# Nanobody recognition of a zeta toxin domain

The target is a zeta toxin domain-containing protein from Dikarya: MDEHGDLQEIQPQGQRKFFIQMSGAPGSGKSTLANQLRQPLGAVVIDHDIVKSTLLADDNVSFNQAAKLAYNLGWALAGSMMRQEFSVIMDSVCNYEETLAQGLKLARLYGFEYWYIECQAGDMDLLDERLRKRTPLRSQRTSVDRPPVDAVASQAEGEEDSRALFRRFIDNPCRLGEDERVGIVVVDSTESSEERRDYILERMSLDTDQRQHTAMPGSKDERCH

The starting nanobody, numbered sequentially: QVQLVESGGGLVQAGGSLRLSCAASGSTPFSIFMGWYRQAPGKQRELVAAIRGPRRTIYADSVKGRFTISRDNAKNTVYLQMNSLKPGDTAVYYCNLVEAFGEDFIQYWGQGTQVTVSS

The two are predicted to dock like this:
């Protein structure tokens, strides 16, 4: 309606577009949850570990180089998908405040809603069990004590074992401040992925019935409330 | 490739104060924690304080209220203000920086600086 192209007013009728930053320790169920959110949100999942593991297949790319390249490729891919009007789920371990800032910058550039979704874990034994049971990608660790196979073991020497460092990481996630005017959802890794998905969709004010009722065509007039 | 240079240790009497500094060179945007550990003879290295971002601090119970960690991001430097020092604070203090690369964590350590608190 606004002739001057006010982007905030152009979007509300069509479809809400989301930029979602996943966060959570390895083994917290972050990727399973991201994939379950894909369809209800109409989103593309950008899986950082797939990108990084693909790069590691090149013998000339070190583990640290692969991490840096995967980060940069992830942002480029996100921008490309958002220009095509796809909502985006960034499925990565969210380690850095810069990751949050860059995602927020992109979301604002394209007028997308920014959401931060954290898979919180308090039980390291549960995380360790899940890591030992999964089929790891090349970039992924195989237990709380065993880093990814291509990690450079000789670069750092520490007195703190992997388990204590993992605990510190879990207890102190990178987070945005509340004044950023963004969506923030924290879910418990001990709940089922369906329970977590439904809770997230409710917090985002989305109708969870969409998945059940093979949308009778007329129910398009059902608003998402 | 990351190098940590500590300073500010020394001998101080009980009740006194010291300020430790740690400058990181060759730094990378992948740093998630900077902080201080200490190791007394015959004991394991223990976390004293750590900082993430501008406000997230972690303290060992034994130093809470007496020690303050702070960070100057422009200089890539972390500080530990140690007040009301006790003989039990005597240790080698090590600066620590943690980088994270997805699911891998890499720690870097300084050479250590001795803090001796006389009674």
């Amino acid at each position: 309606m606004d002739e001057h192209g006010d982007l905030q007013e152009i979007q509300p009728q069509g479809q809400r577009k989301f930029f979602i930053q996943m966060s959570g320790a390895p083994g917290s169920g972050k990727s399973t949850l991201a994939n379950q959110l894909r369809q209800p949100l109409g989103a593309v999942v950008i899986d950082h570990d797939i990108v990084k593991s693909t790069l590691l297949a090149d013998d000339n790319v070190s583990f640290n180089q692969a991490a840096k390249l995967a980060y940069n490729l992830g942002w480029a891919l996100a921008g490309s998908m958002m220009r095509q009007e796809f909502s985006v789920i960034m499925d990565s371990v969210c380690n850095y405040e810069e990751t949050l800032a860059q995602g927020l910058k992109l979301a604002r550039l394209y007028g997308f809603e920014y959401w931060y979704i954290e898979c919180q874990a308090g039980d390291m034994d549960l995380l360790d069990e899940r890591l030992r049971k999964r089929t790891p990608l090349r970039s992924q660790r195989t237990s709380v004590d065993r880093p990814p196979v291509d990690a450079v073991a000789s670069q750092a020497e520490g007195e703190e074992d992997s388990r204590a460092l993992f605990r510190r990481f879990i207890d102190n996630p990178c987070r945005l401040g509340e004044d950023e005017r963004v969506g923030i959802v924290v879910v418990d890794s001990t709940e089922s992925s369906e329970e977590r998905r439904d809770y997230i969709l409710e917090r985002m004010s989305l109708d969870t019935d969409q998945r059940q009722h093979t949308a009778m065509p007329g129910s398009k007039d059902e608003r998402c409330h | 490739q990351v190098q940590l240079v500590e300073s500010g240790g020394g001998l101080v009497q009980a009740g006194g104060s010291l300020r430790l500094s740690c400058a990181a060179s060759g730094s990378t945007p992948f740093s998630i924690f900077m902080g201080w550990y200490r190791q007394a003879p015959g004991k394991q290295r223990e976390l004293v304080a750590a900082i993430r971002g501008p406000r997230r601090t972690i303290y060992a119970d034994s130093v809470k209220g007496r020690f303050t960690i702070s960070r100057d991001n422009a200089k890539n430097t972390v500080y530990l203000q140690m007040n009301s020092l006790k003989p039990g604070d005597t240790a080698v203090y090590y600066c620590n920086l943690v980088e994270a690369f997805g699911e891998d964590f890499i720690q870097y350590w300084g050479q250590g600086t001795q803090v001796t608190v006389s009674s």

Nothing here is measured: all structures and outcomes are computed predictions.

## CDR3 near target N95 and Y96

The first variant combines A100T and Q107L in CDR3 and is predicted to destabilize the complex. In the starting design, A100 rests against target N95 and hydrogen-bonds through its backbone to target Y96, while Q107 bonds to the backbone of target E160. Crowding at 100 or loss of the glutamine amide could be responsible, but the variant cannot be placed reliably. The starting design remains the baseline.

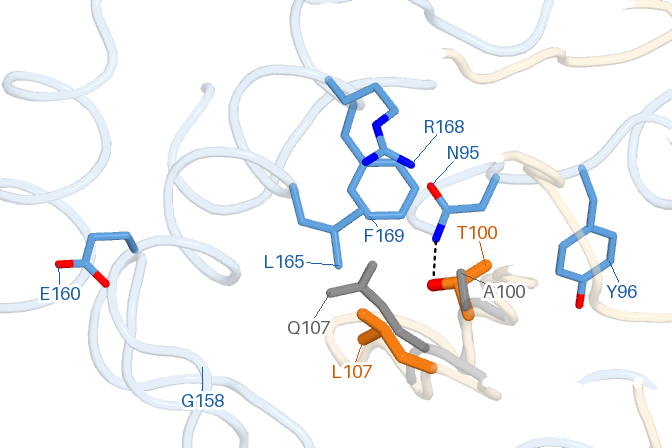
A100T and Q107L near target N95, Y96, E160 and L165, with old side chains gray, new ones orange and target residues blue. Throughout, dashed lines are the polar contacts of just the one model drawn; only those that persist from model to model count as bonds in the text.

The verdict on F30N in CDR1 with G102S in CDR3 is improved predicted binding. Position 30 trades packing against target K68 and Y96 for a backbone hydrogen bond to Y96. S102 keeps glycine's backbone bond to target N95 and adds hydrogen bonds to target H48 and K52. Either edit could account for the gain, and both enter the baseline.

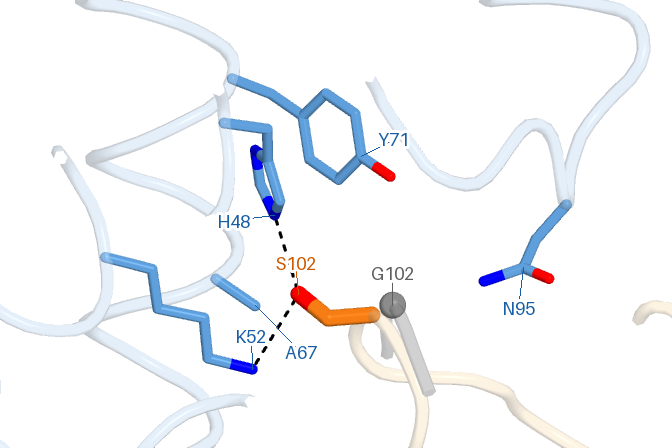
G102S beside target H48, K52 and N95.

## Position 102 and the edge of CDR2

R55S with S102F yields a binder expected to grip the target about as firmly as the baseline. R55, in CDR2, only grazes target R175 and G177, and serine makes no lasting contact. F102 replaces the hydroxyl's bonds with packing against target H48, K52, A67 and A70, which may be an even exchange. Neither edit is kept.

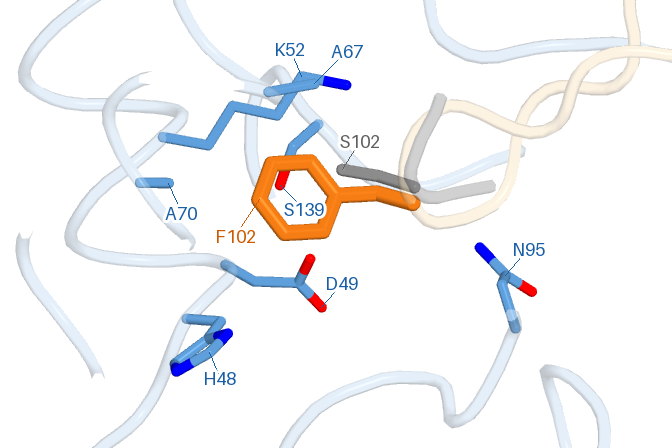
S102F among target H48, K52, A67 and A70.

Pairing R55P with S102A greatly destabilizes the modelled complex, and the baseline stands. No dependable binding geometry emerges. Alanine cannot make serine's bonds to target H48 and K52, but neither can the tolerated phenylalanine, so suspicion falls on proline constraining the CDR2 backbone.

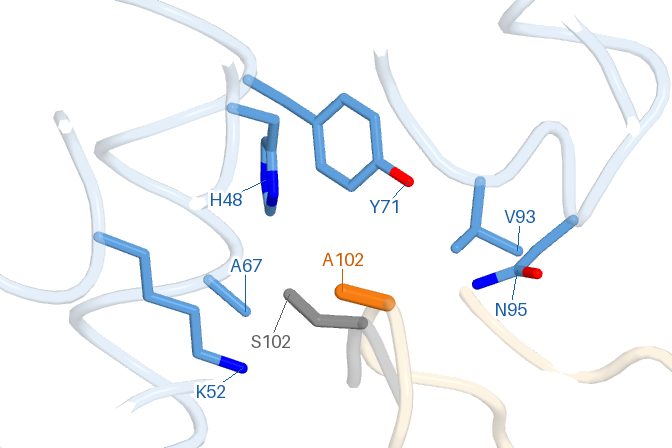
S102A near target H48, K52 and Y71.

For S102T with I106M, the verdict is sharply reduced predicted binding. Threonine preserves the bonds to target H48, K52 and N95, and position 106 stays at the fringe, near target N64. Binder E103 loses its packing against target V93, but the contacts hardly explain so large a drop. Both edits are dropped.

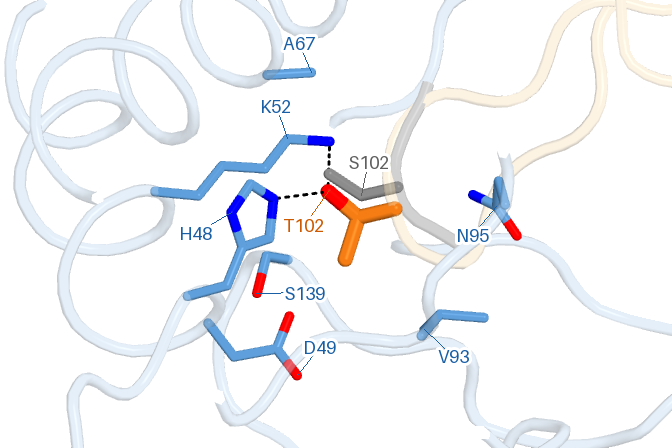
S102T with target H48, K52, V93 and N95.

## CDR2 and target E97

N30E with R52F yields a binder predicted to hold the target far less firmly, and it is discarded. In the baseline, binder R52 forms a salt bridge with target E97 and bonds to the backbone of target N95 and N172. A phenyl ring can do neither, and E30 may add repulsion near target E97 and E98. With no reliable placement of the variant, both remain inferences.

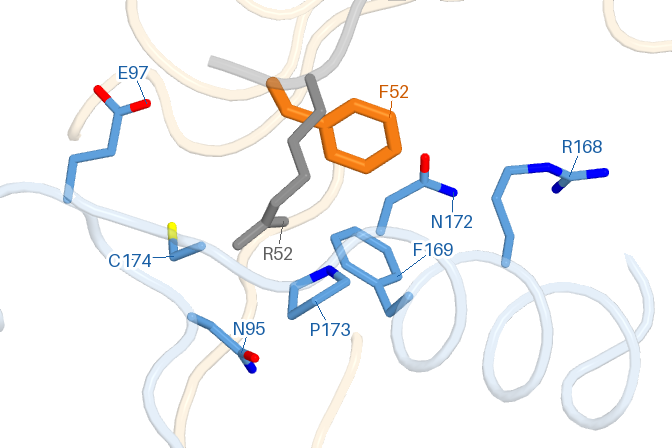
R52F near target N95, E97, N172 and C174.

## The target helix from L165 to F169

Combining S102G with F105L leaves the predicted stability of the complex about unchanged. Leucine in CDR3 still lies against target L165 and F169, though it no longer reaches F166. Glycine gives up the bonds to target H48 and K52, suggesting that they are dispensable or offset by new contacts, such as binder W109 bonding to target E159. The baseline retains S102 and F105.

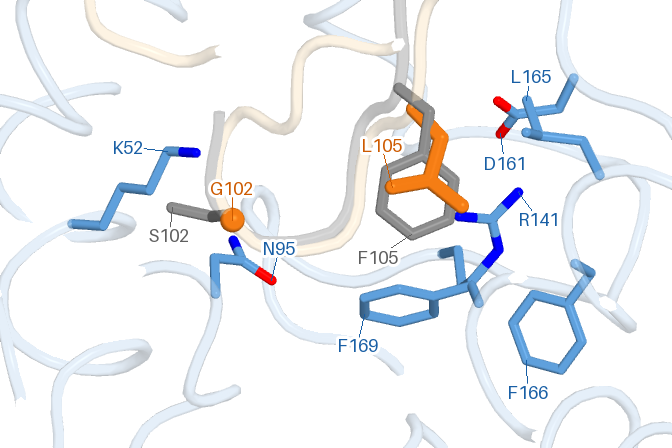
F105L and S102G with target K52, N95, L165, F166 and F169.

The computed verdict on R56N with F105A is greatly reduced binding, so neither is adopted. Baseline R56, in CDR2, touches target N172 and bonds to the backbone of target P173, while F105 covers target L165, F166 and F169. The variant finds no convincing position. Alanine is probably too small for this hydrophobic patch, although shortening R56 may also matter.

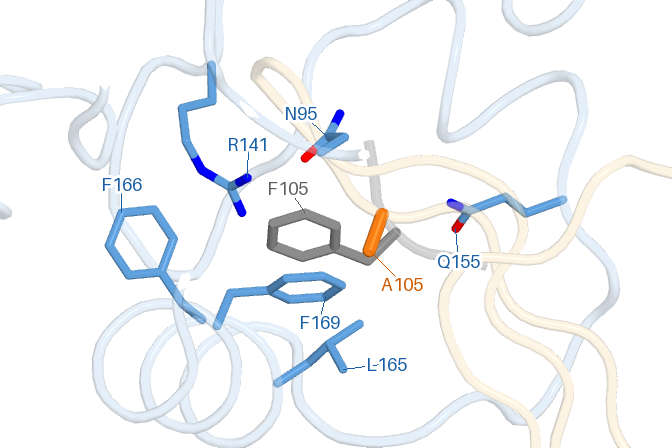
F105A facing target L165, F166 and F169.

N96L with E99L, both in CDR3, gives a binder expected to grip much less firmly, and the baseline is unchanged. Binder N96 only brushes target R168, as binder E99 does target Y96. Such slight contacts do not explain the loss, and the variant's placement is uncertain. An effect on the shape of the loop is possible.

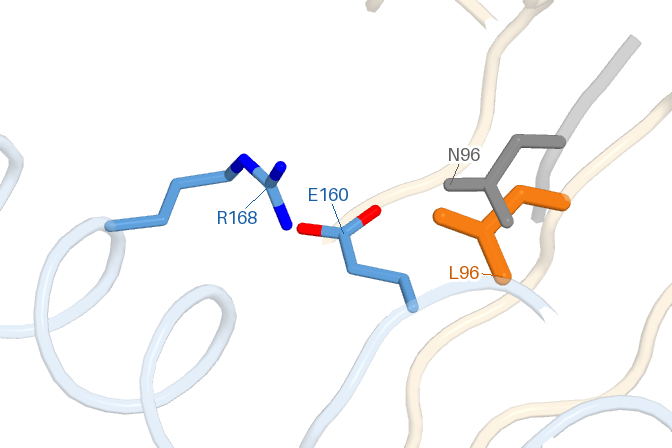
N96L near target E160 and R168.

## The CDR3 tip and the flanking loops

Together, F101H and E103F are predicted to destabilize the complex. H101 keeps contact with target A67 but loses target K52, F63 and N64. F103 finds nonpolar partners, including target F166 and F169, yet forfeits the salt bridge to target R134, and neighbouring S102 loses its side-chain bonds. The added packing apparently cannot repay these losses, and the variant is set aside.

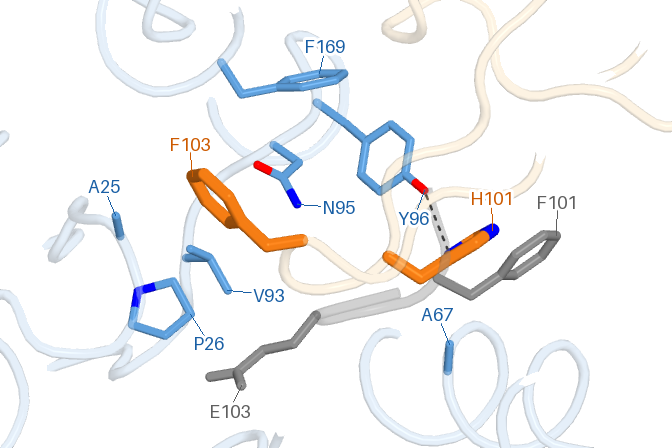
E103F and F101H with target A25, P26, A67, V93 and F169.

The verdict on N30E with R55Y is reduced predicted binding. E30 leans on target Y96 without asparagine's backbone bond, and Y55 finds no steady partner. Binder S102 also switches from target H48 and K52 to target D49. Since position 55 contributes little contact, N30E is the likelier cause, though it is not isolated. Neither edit is retained.

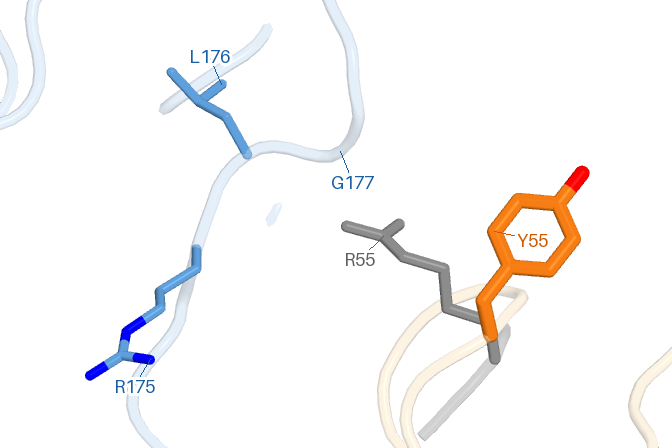
R55Y beside target R175, L176 and G177.

E99L with F101R yields a binder modelled to grip more firmly than the baseline. L99, like the glutamate, only skims target Y96. R101 still lies along target F63 and N64, as arginine's long aliphatic stem allows, and binder F105 gains contact with target P26. The contacts offer no clear cause, although a more positive loop might suit nearby acidic target residues. Both edits are carried forward, and the tolerance of L99 here points toward N96L in the earlier loss.

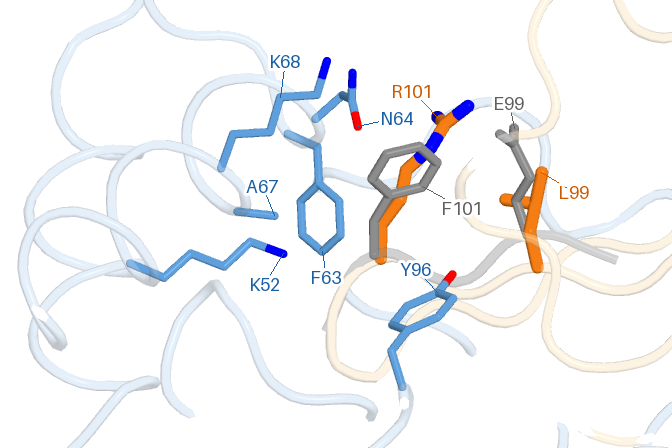
F101R and E99L with target K52, F63, N64 and Y96.

## CDR1 and CDR3 across the interface

The combination of I32L and R101Y strongly destabilizes the predicted complex and is rejected. I32, in CDR1, sits against target N95, Y96 and F169, whereas leucine scarcely reaches them. Binder Y37 and N96 also lose contacts with target R168. Y101 reproduces the contacts of the original phenylalanine, so altered branching at 32 may be the larger problem, alongside the loss of arginine.

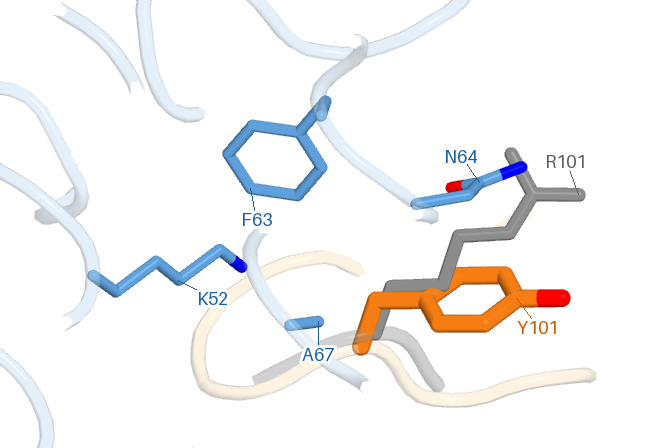
R101Y against target K52, F63, N64 and A67.

For F33W in CDR1 with P54E in CDR2, the computed verdict is improved binding. The larger indole meets the same target residues, R168, F169 and N172, while E54 gives up proline's contact with target E97. The nanobody shifts: its P29, N30 and S31 gain contacts with target Y96, E98 and E97, respectively, and its I32 leaves target N95 and F169. This reseating may underlie the gain, and both edits join the baseline.

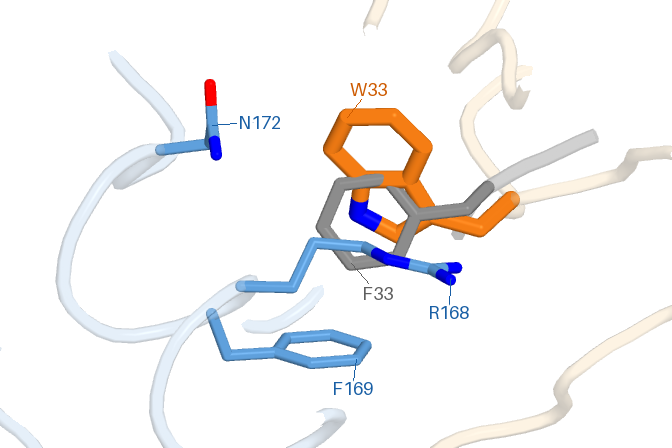
F33W against target R168, F169 and N172.

R101L with S102P yields a binder predicted to grip less firmly. In the shifted baseline, R101 hydrogen-bonds to target N64 and, through its backbone, to target K52; both bonds disappear with leucine. Proline nestles against target H48, Y71 and V93 but lacks an amide hydrogen, and the backbone bond to target N95 passes to L101. Nonpolar contact seems a poor substitute here, and the baseline stays.

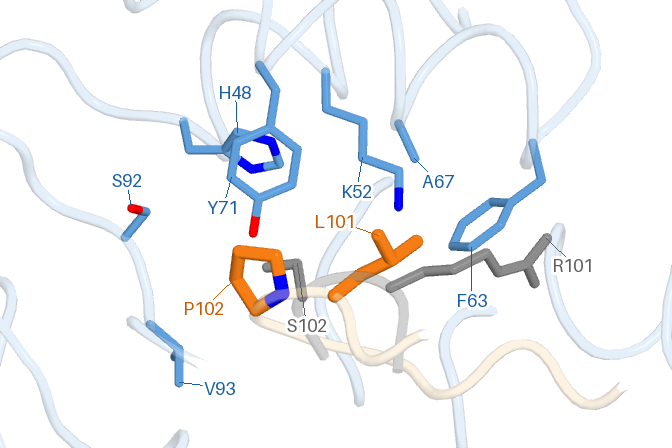
R101L and S102P with target H48, K52, F63, A67, Y71 and V93.

W33E with E103M is predicted to destabilize the complex severely, and neither edit is kept. No trustworthy bound arrangement results. Glutamate removes the aromatic surface that meets target R168, F169 and N172, and methionine cannot form the salt bridge to target R134. Either loss could be decisive.

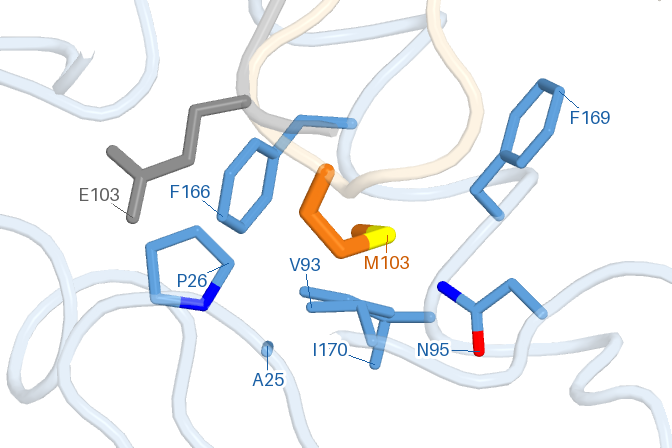
E103M near target P26, V93, F166 and F169.

## The assembled interface

The best design carries F30N, F33W, P54E, E99L, F101R and G102S: QVQLVESGGGLVQAGGSLRLSCAASGSTPNSIWMGWYRQAPGKQRELVAAIRGERRTIYADSVKGRFTISRDNAKNTVYLQMNSLKPGDTAVYYCNLVLARSEDFIQYWGQGTQVTVSS

It is predicted to bind far better than the starting nanobody, with moderate confidence in the modelled interface.

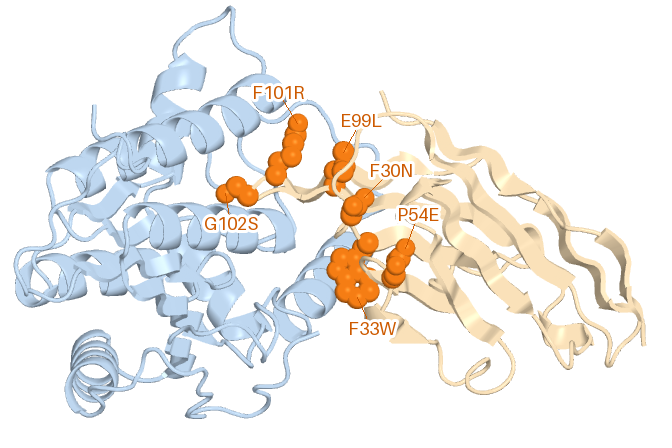
The final complex, with the target pale blue, the binder pale orange and side chains that differ from the start as orange spheres.

Because every variant pairs its edits, preferences at single positions are inferred. The predictions favor hydrophobic cover for the target helix around L165 and F169: an aromatic residue at binder position 33, tryptophan in the best design, and phenylalanine or leucine at 105. They also favor retaining binder R52 opposite target E97, and binder E103 opposite target R134.

Along target N95 to E98, the favored binder residues are asparagine at 30, isoleucine at 32 and a small alanine at 100. Arginine at 101 suits target F63 and N64. Position 102 accepts serine, glycine or phenylalanine, each preserving the backbone bond to target N95.

The predictions argue against removing either salt bridge, shrinking 105 to alanine, or placing glutamate at 30 or 33. Proline at 55 or 102, leucine at 32 or 96, and the pairing of T102 with M106 are also best avoided in the binder.